Editing a minibinder against a Sphingobacteriaceae dehydrogenase domain

The target is a D-isomer specific 2-hydroxyacid dehydrogenase catalytic domain-containing protein from Sphingobacteriaceae.

Target sequence: MKVVAYNIKPEEKEILVLANGKLHDLTLICNELNYSTVHYAIGKKAIIVSDDDILDKNILRELKSLGVQYLITRSIGTLHIDTEEASLLNIKIANTPYENQTIEGVARQTIRNLNLWENGKCVGRACCCANDCAALEDKSKHLKDGE

Starting binder: MLTEKQKKLLEIEEKAEKFLKENFKAKKKPLTLEEYKKLVKKVIKEIGKLDDKLEEKRLQIFIASYLGRYSYYTPFIEEDGIDFVPYTEDELRR

This is the structural model for those sequences.
């Protein structure tokens, strides 16, 4: 799928590219997501952000108008994202919640989320949608992300 | 919904992709920055005059992303610059 990743630090870029291999069409941006940079999401199905990016109602509405369907934050917390507005817009949200929180572990979790969504799957424990994945949440086992 | 300007940006990318598929053969050897810049100018010349810097920047990003899919590079945009990220393990392991 076509993806743009915002707020990528120099130490993250090679690791995210390696975790992706050739699975997704990644565009990596060092800039934060804001009104000046949101246009990079034109033609992208998914975006990847950090917890330093602010996704308020207005940014989410703009992303929806550009055709964005999926949002991954490279963080456990989601306070920077208006998840209720994303749910109203039918934008699916995932985080990176598993134990391995190194840059490498977060990159693998990010690509796993993209792979699951591309295959029509729920992201399970990573699901941050206000009203989504209810059927899989009831059946989800505690996923062990490798040591 | 996409605006007319946003639709034009996507049309520029579609034209560029068609030109690249017909005229640029994917190689295992990465392009240098100078070869990339020459390719961008060639693509602009073939698809026609761009109206502003947004269209030009969008096209540059698209060409870099296209090369990344076929030339072992993923584009990285750094303060209006484009950096190629090779994803071979040898280059990443150092």

All structures and binding outcomes here are computed predictions, not measurements.

1. The starting binder is the first reference, meaning the best design so far. Its L10, in helix 1, packs on target I42, and its R69, in helix 3, forms a salt bridge with target D25. Would you expect L10V+R69A to bind more strongly or more weakly? Neither: predicted binding is comparable, and the reference stays. V10 only grazes target I42 and G43, and A69 gives up the salt bridge, suggesting that neither original contact is essential.

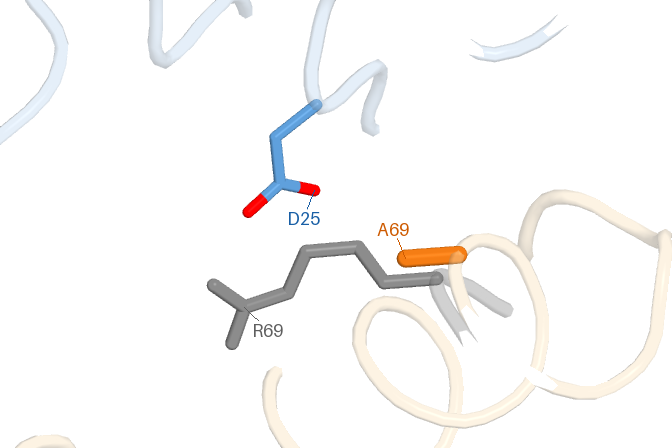
R69A beside target D25, with the old side chain gray, the new one orange and target residues blue. Each close-up shows one of several predicted models, with close polar atoms joined by dashes; the text counts only contacts that most of the models share.

2. Binder L9, in helix 1, packs on target I42. P75, in strand 1, rests against target T27 and shares a backbone hydrogen bond with target L28. Does L9H+P75L weaken or strengthen the modelled association? It weakens it, and both edits are dropped. The variant has no reliable pose to inspect. A polar histidine may suit I42 poorly, or leucine may disturb the strand pairing.

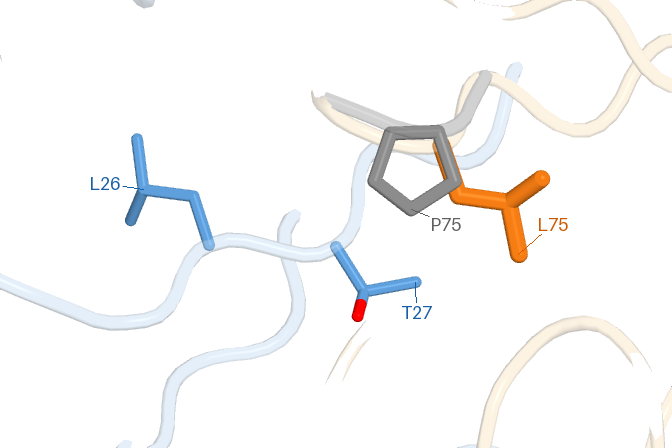
P75L with target L26 and T27.

3. Binder P75 lies against target T27 and L28, while E78, further along strand 1, packs on target C30. How is P75Y+E78W expected to compare with the reference? Likely comparable, so it is not kept. W78 still packs on C30, but Y75 only brushes T27 and L28. Binder I77 loses its backbone bond to L28, and binder D83 its salt bridge to target K13. A new hydrogen bond from binder S65 to the target L26 backbone may partly compensate.

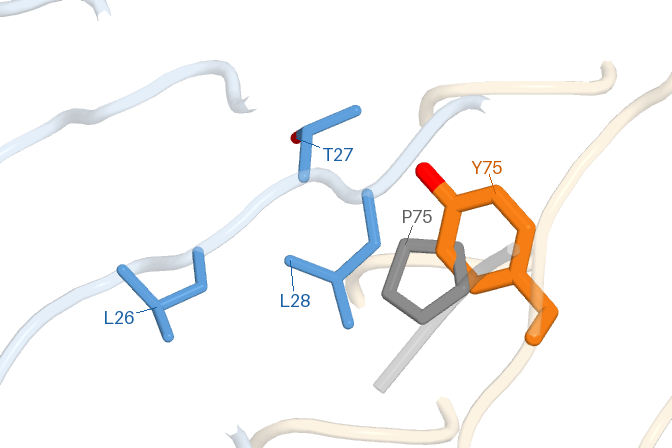
P75Y with target L26, T27 and L28.

4. Say we engineer P75V alone, replacing the proline that meets target T27 and L28. Gain, loss, or no real change in predicted binding? Loss, and the reference stands. No dependable pose emerges. Valine usually suits strands, so proline may supply a particular shape or backbone restraint here, though the previous variant shows that it is not indispensable.

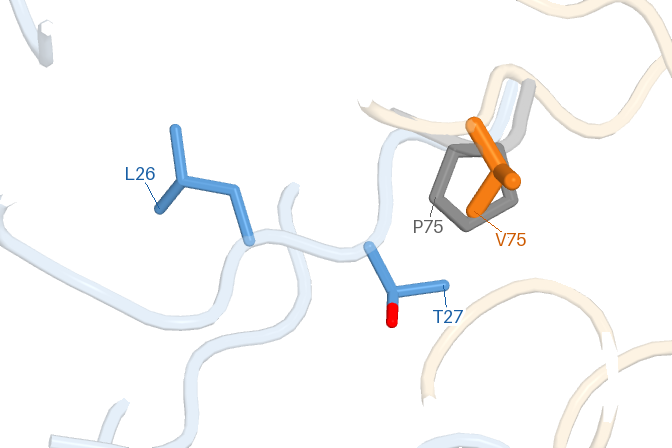
P75V with target L26 and T27.

5. Binder L2, in the opening loop, grazes target S65. In binder strand 2, D83 forms a salt bridge with target K13, and V85 packs on target K13, E14 and V17. What happens to predicted binding with L2A+D83A+V85T? It gets weaker, and the variant is set aside. Its placement on the target is uncertain. Removing a charge pair while making a packing residue more polar could loosen strand 2, but no single edit can be blamed.

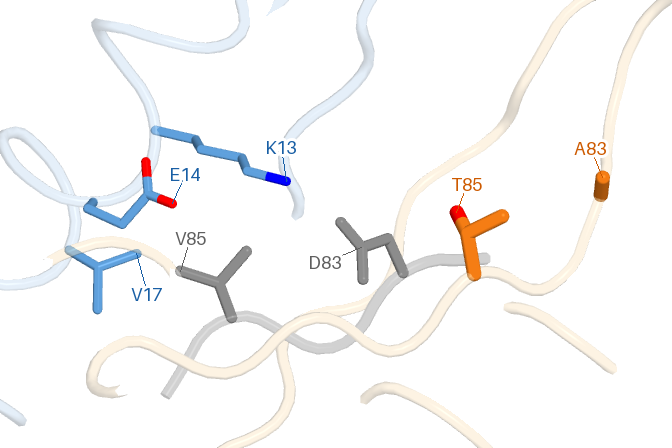
V85T and D83A with target K13, E14 and V17, the variant laid onto the earlier design's pose.

6. Binder K57, in helix 3, lightly touches target Y40, and E89, in helix 4, has no lasting target contact. What verdict would you give K57L+E89D? Unfavourable: modelled binding goes down, and neither edit is retained. The variant yields no trustworthy pose, and the sparse original contacts do not explain the loss.

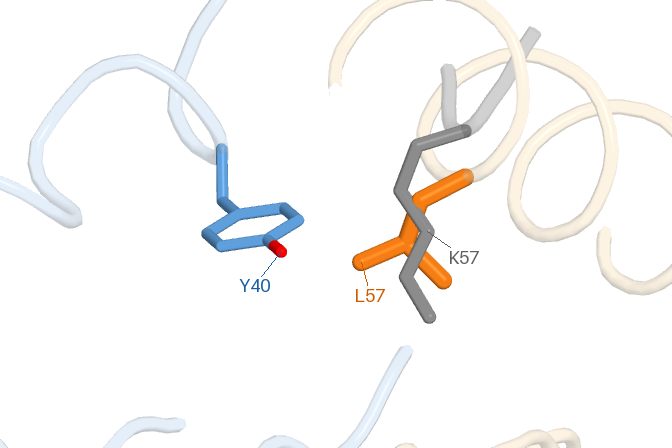
K57L with target Y40.

7. Binder R58, in helix 3, packs on target I42 and hydrogen-bonds to the backbone of target Y40 and I42. P75 sits against target T27 and L28. Would you expect a stronger or weaker binder from R58W+P75F? Neither; the prediction is much as before, and the reference holds. W58 trades the hydrogen bonds for packing on target H39, Y40 and I42, while F75 only skims L28. The broad tryptophan ring may offset losses along strand 1.

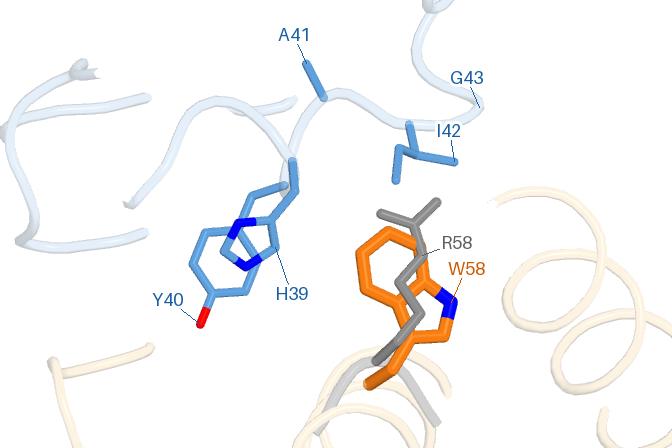
R58W with target H39, Y40, A41, I42 and G43.

8. Binder Q6, in helix 1, packs on target I42 and L66, and L54, in helix 3, packs on target H39. Does Q6H+L54E weaken or strengthen the predicted association? It strengthens it greatly, and this variant becomes the reference. The new side chains make only light contact, H6 with target H39 and E62, and E54 with target S36 and H39. However, binder L9 and R58 now pack on H39. The pair may let both helices settle better around that histidine, though the separate contributions are unknown.

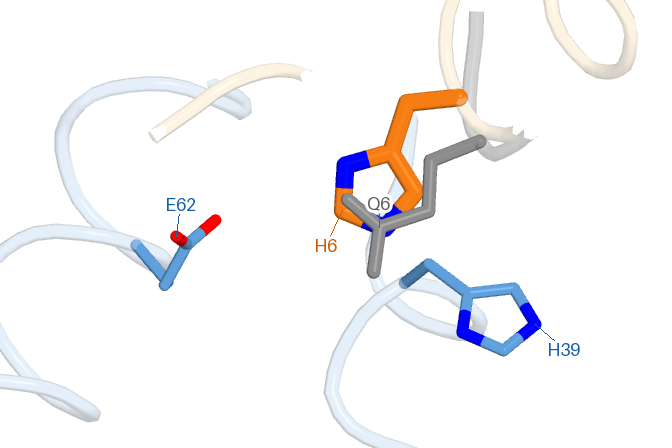
Q6H with target H39 and E62, the old binder laid onto the new pose.

9. In the new reference, binder S65 in helix 3 hydrogen-bonds to target T27 and K44, and P75 still meets target T27 and L28. What is the expected outcome of S65K+P75L? Likely much impaired, so the reference is unchanged. No convincing pose is found. A long, positive lysine could crowd the space serine occupies and repel K44, but P75L also appears in an earlier weakened variant and may share the blame.

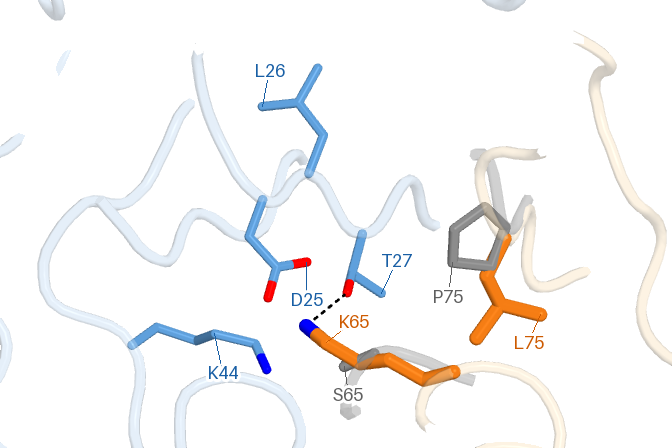
S65K and P75L with target D25, L26, T27 and K44.

10. Binder E79, in the loop after strand 1, just reaches target C30. Say we introduce E79R: gain, loss, or no real change? A predicted loss, and the edit is discarded. R79 finds no steady partner. Farther away, binder R58 gains a hydrogen bond to the target H39 backbone, while binder L9 loses its packing on H39. A long, positive side chain seems ill suited to this loop, although the contacts do not show why.

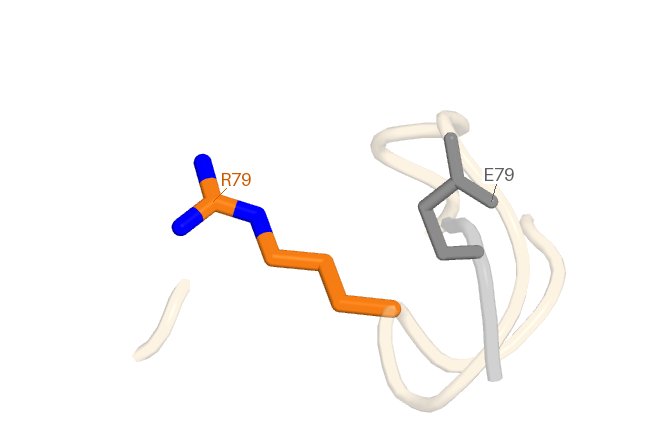
E79R, with the old binder laid onto the new pose and no target residue close enough to draw.

11. Binder R58 now packs on target H39 and hydrogen-bonds to the target I42 backbone, while E79 grazes target C30. What happens to modelled binding if we go with R58H+E79D? It improves, and both edits enter the reference. H58 packs on H39 and I42, and D79 hydrogen-bonds to target N31. The compact ring may fit the helix contact well, and the shorter acid may be better placed to reach N31. Neither edit is tested alone.

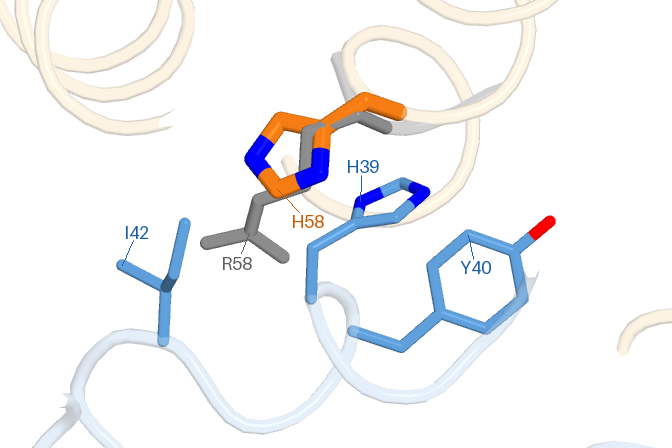
R58H with target H39, Y40 and I42.

12. Binder L10 packs on target I42 from helix 1. What verdict would you give L10R? Neutral: predicted binding is flat, and leucine stays. R10 also packs on I42, and binder E13 joins it there. Arginine's hydrocarbon stem can probably stand in for leucine. Together with the earlier valine, this suggests a tolerant position.

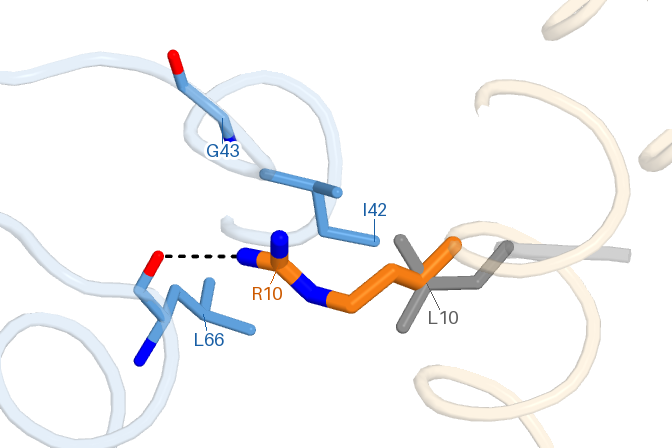
L10R with target I42, G43 and L66.

13. Binder I61, in helix 3, packs on target Y40, P75 meets target T27 and L28, and D83 pairs with target K13. Would you expect I61P+P75A+D83I to be stronger or weaker? Far weaker by prediction, and none of the edits is kept. The pose cannot be established. Proline tends to break a helix, alanine changes the paired strand, and isoleucine cannot form a salt bridge, so any of them could contribute.

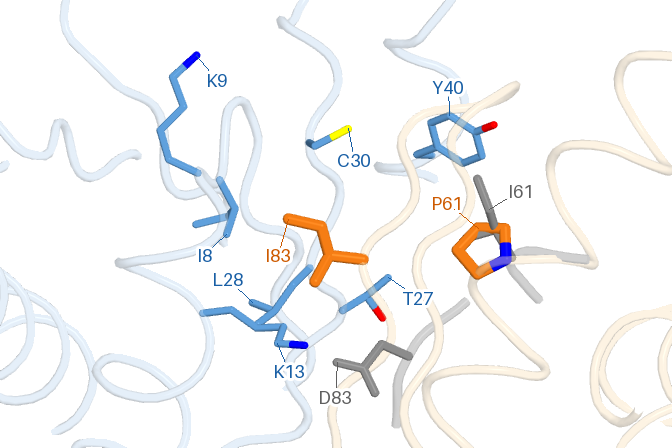
I61P and D83I with target I8, K9, K13, T27, L28, C30 and Y40.

14. In the current reference, binder E54 both packs on and hydrogen-bonds to target H39, and P75 retains its contacts with target T27 and L28. Does E54R+P75V weaken or strengthen the computed association? It weakens it sharply, and the reference remains. R54 preserves both kinds of contact with H39, and V75 keeps the backbone bond to L28 but no longer packs on T27. Valine is a suspect because it is also unfavourable alone, though the charge reversal may matter too. These modest contact changes do not explain so large a drop.

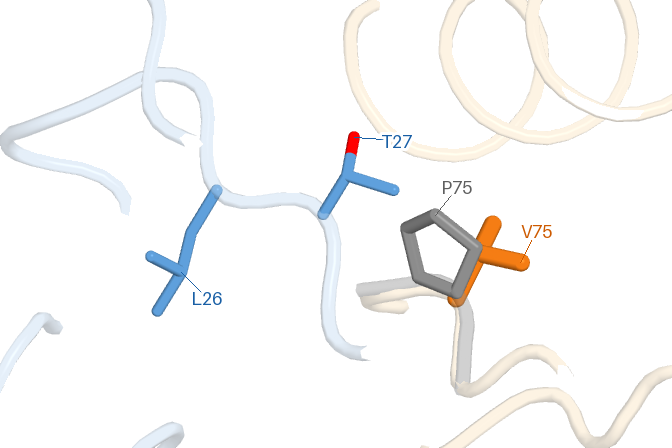
P75V with target L26 and T27.

15. Binder I61 packs on target Y40. I77, in strand 1, makes backbone hydrogen bonds with target L28 and C30 and packs on target I29, while T88, in a loop, has no regular target contact. How should I61V+I77V+T88N compare with the reference? Likely improved, and all three edits are carried forward. Both valines preserve the isoleucines' contacts, N88 remains unengaged, and binder Y73 gains a backbone hydrogen bond with target K22. Slightly smaller hydrophobic side chains may allow a closer fit, but the credit cannot be divided.

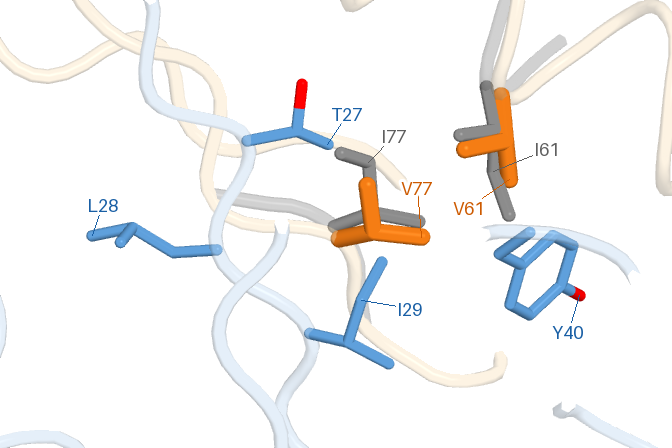
I77V and I61V with target T27, L28, I29 and Y40.

16. Binder Y73, in strand 1, has that backbone hydrogen bond with target K22. Say we engineer Y73V. Gain, loss, or no real change in predicted binding? Gain, and the variant becomes the reference. V73 hardly touches K22, so its direct contacts do not explain the improvement. Valine's preference for strands may help hold the neighbouring binder residues in place.

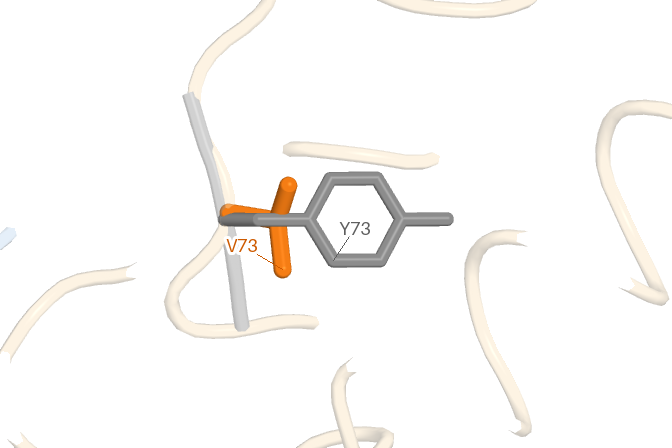
Y73V, with no target residue close enough to draw.

The best design overall is variant 16, which carries Q6H+L54E+R58H+I61V+Y73V+I77V+E79D+T88N. It has a confidently modelled interface and is predicted to bind far better than the start.

Final binder: MLTEKHKKLLEIEEKAEKFLKENFKAKKKPLTLEEYKKLVKKVIKEIGKLDDKEEEKHLQVFIASYLGRYSYVTPFVEDDGIDFVPYNEDELRR

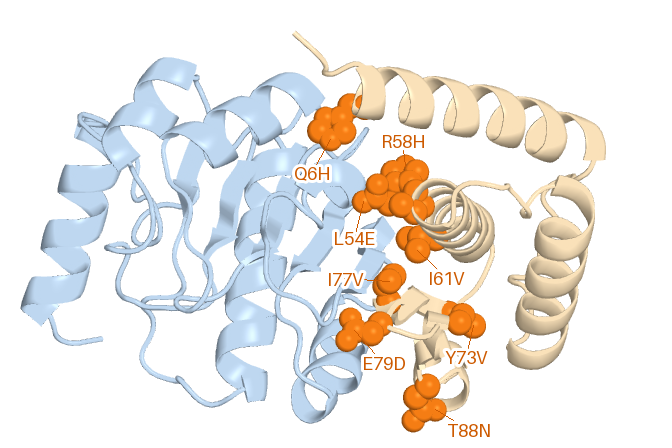
The whole final complex, with the target pale blue, the binder pale orange and side chains that differ from the start as orange spheres.

The predictions favor a binder that pairs a strand with target L28 to C30. Binder P75 and V77 supply the backbone hydrogen bonds, flanked by T74 on target V17, L26 and L28, and the aromatic F76 on target I8, K13, L28 and C30. Beyond the strand, the short acid D79 reaches target N31, D83 pairs with target K13, and V85 and Y87 cover target V17.

The binder's helices meet target H39, Y40, I42 and L66. Here the favored combination has histidines at binder positions 6 and 58, leucine at 9, glutamate at 54 and a small hydrophobic valine at 61, with serine at 65 bonding to target T27. Position 10 appears forgiving, and R69's salt bridge to target D25 seems dispensable, perhaps because target K2 and K44 place like charges nearby.

The predictions favor keeping proline at 75: every variant with leucine, valine or alanine there fares worse, and those with aromatic rings only break even. They also favor valine over tyrosine at 73 and argue against arginine at 79. Lysine at 65, arginine at 54, proline at 61 and uncharged replacements at 83 warrant caution, though each is tested only alongside other edits.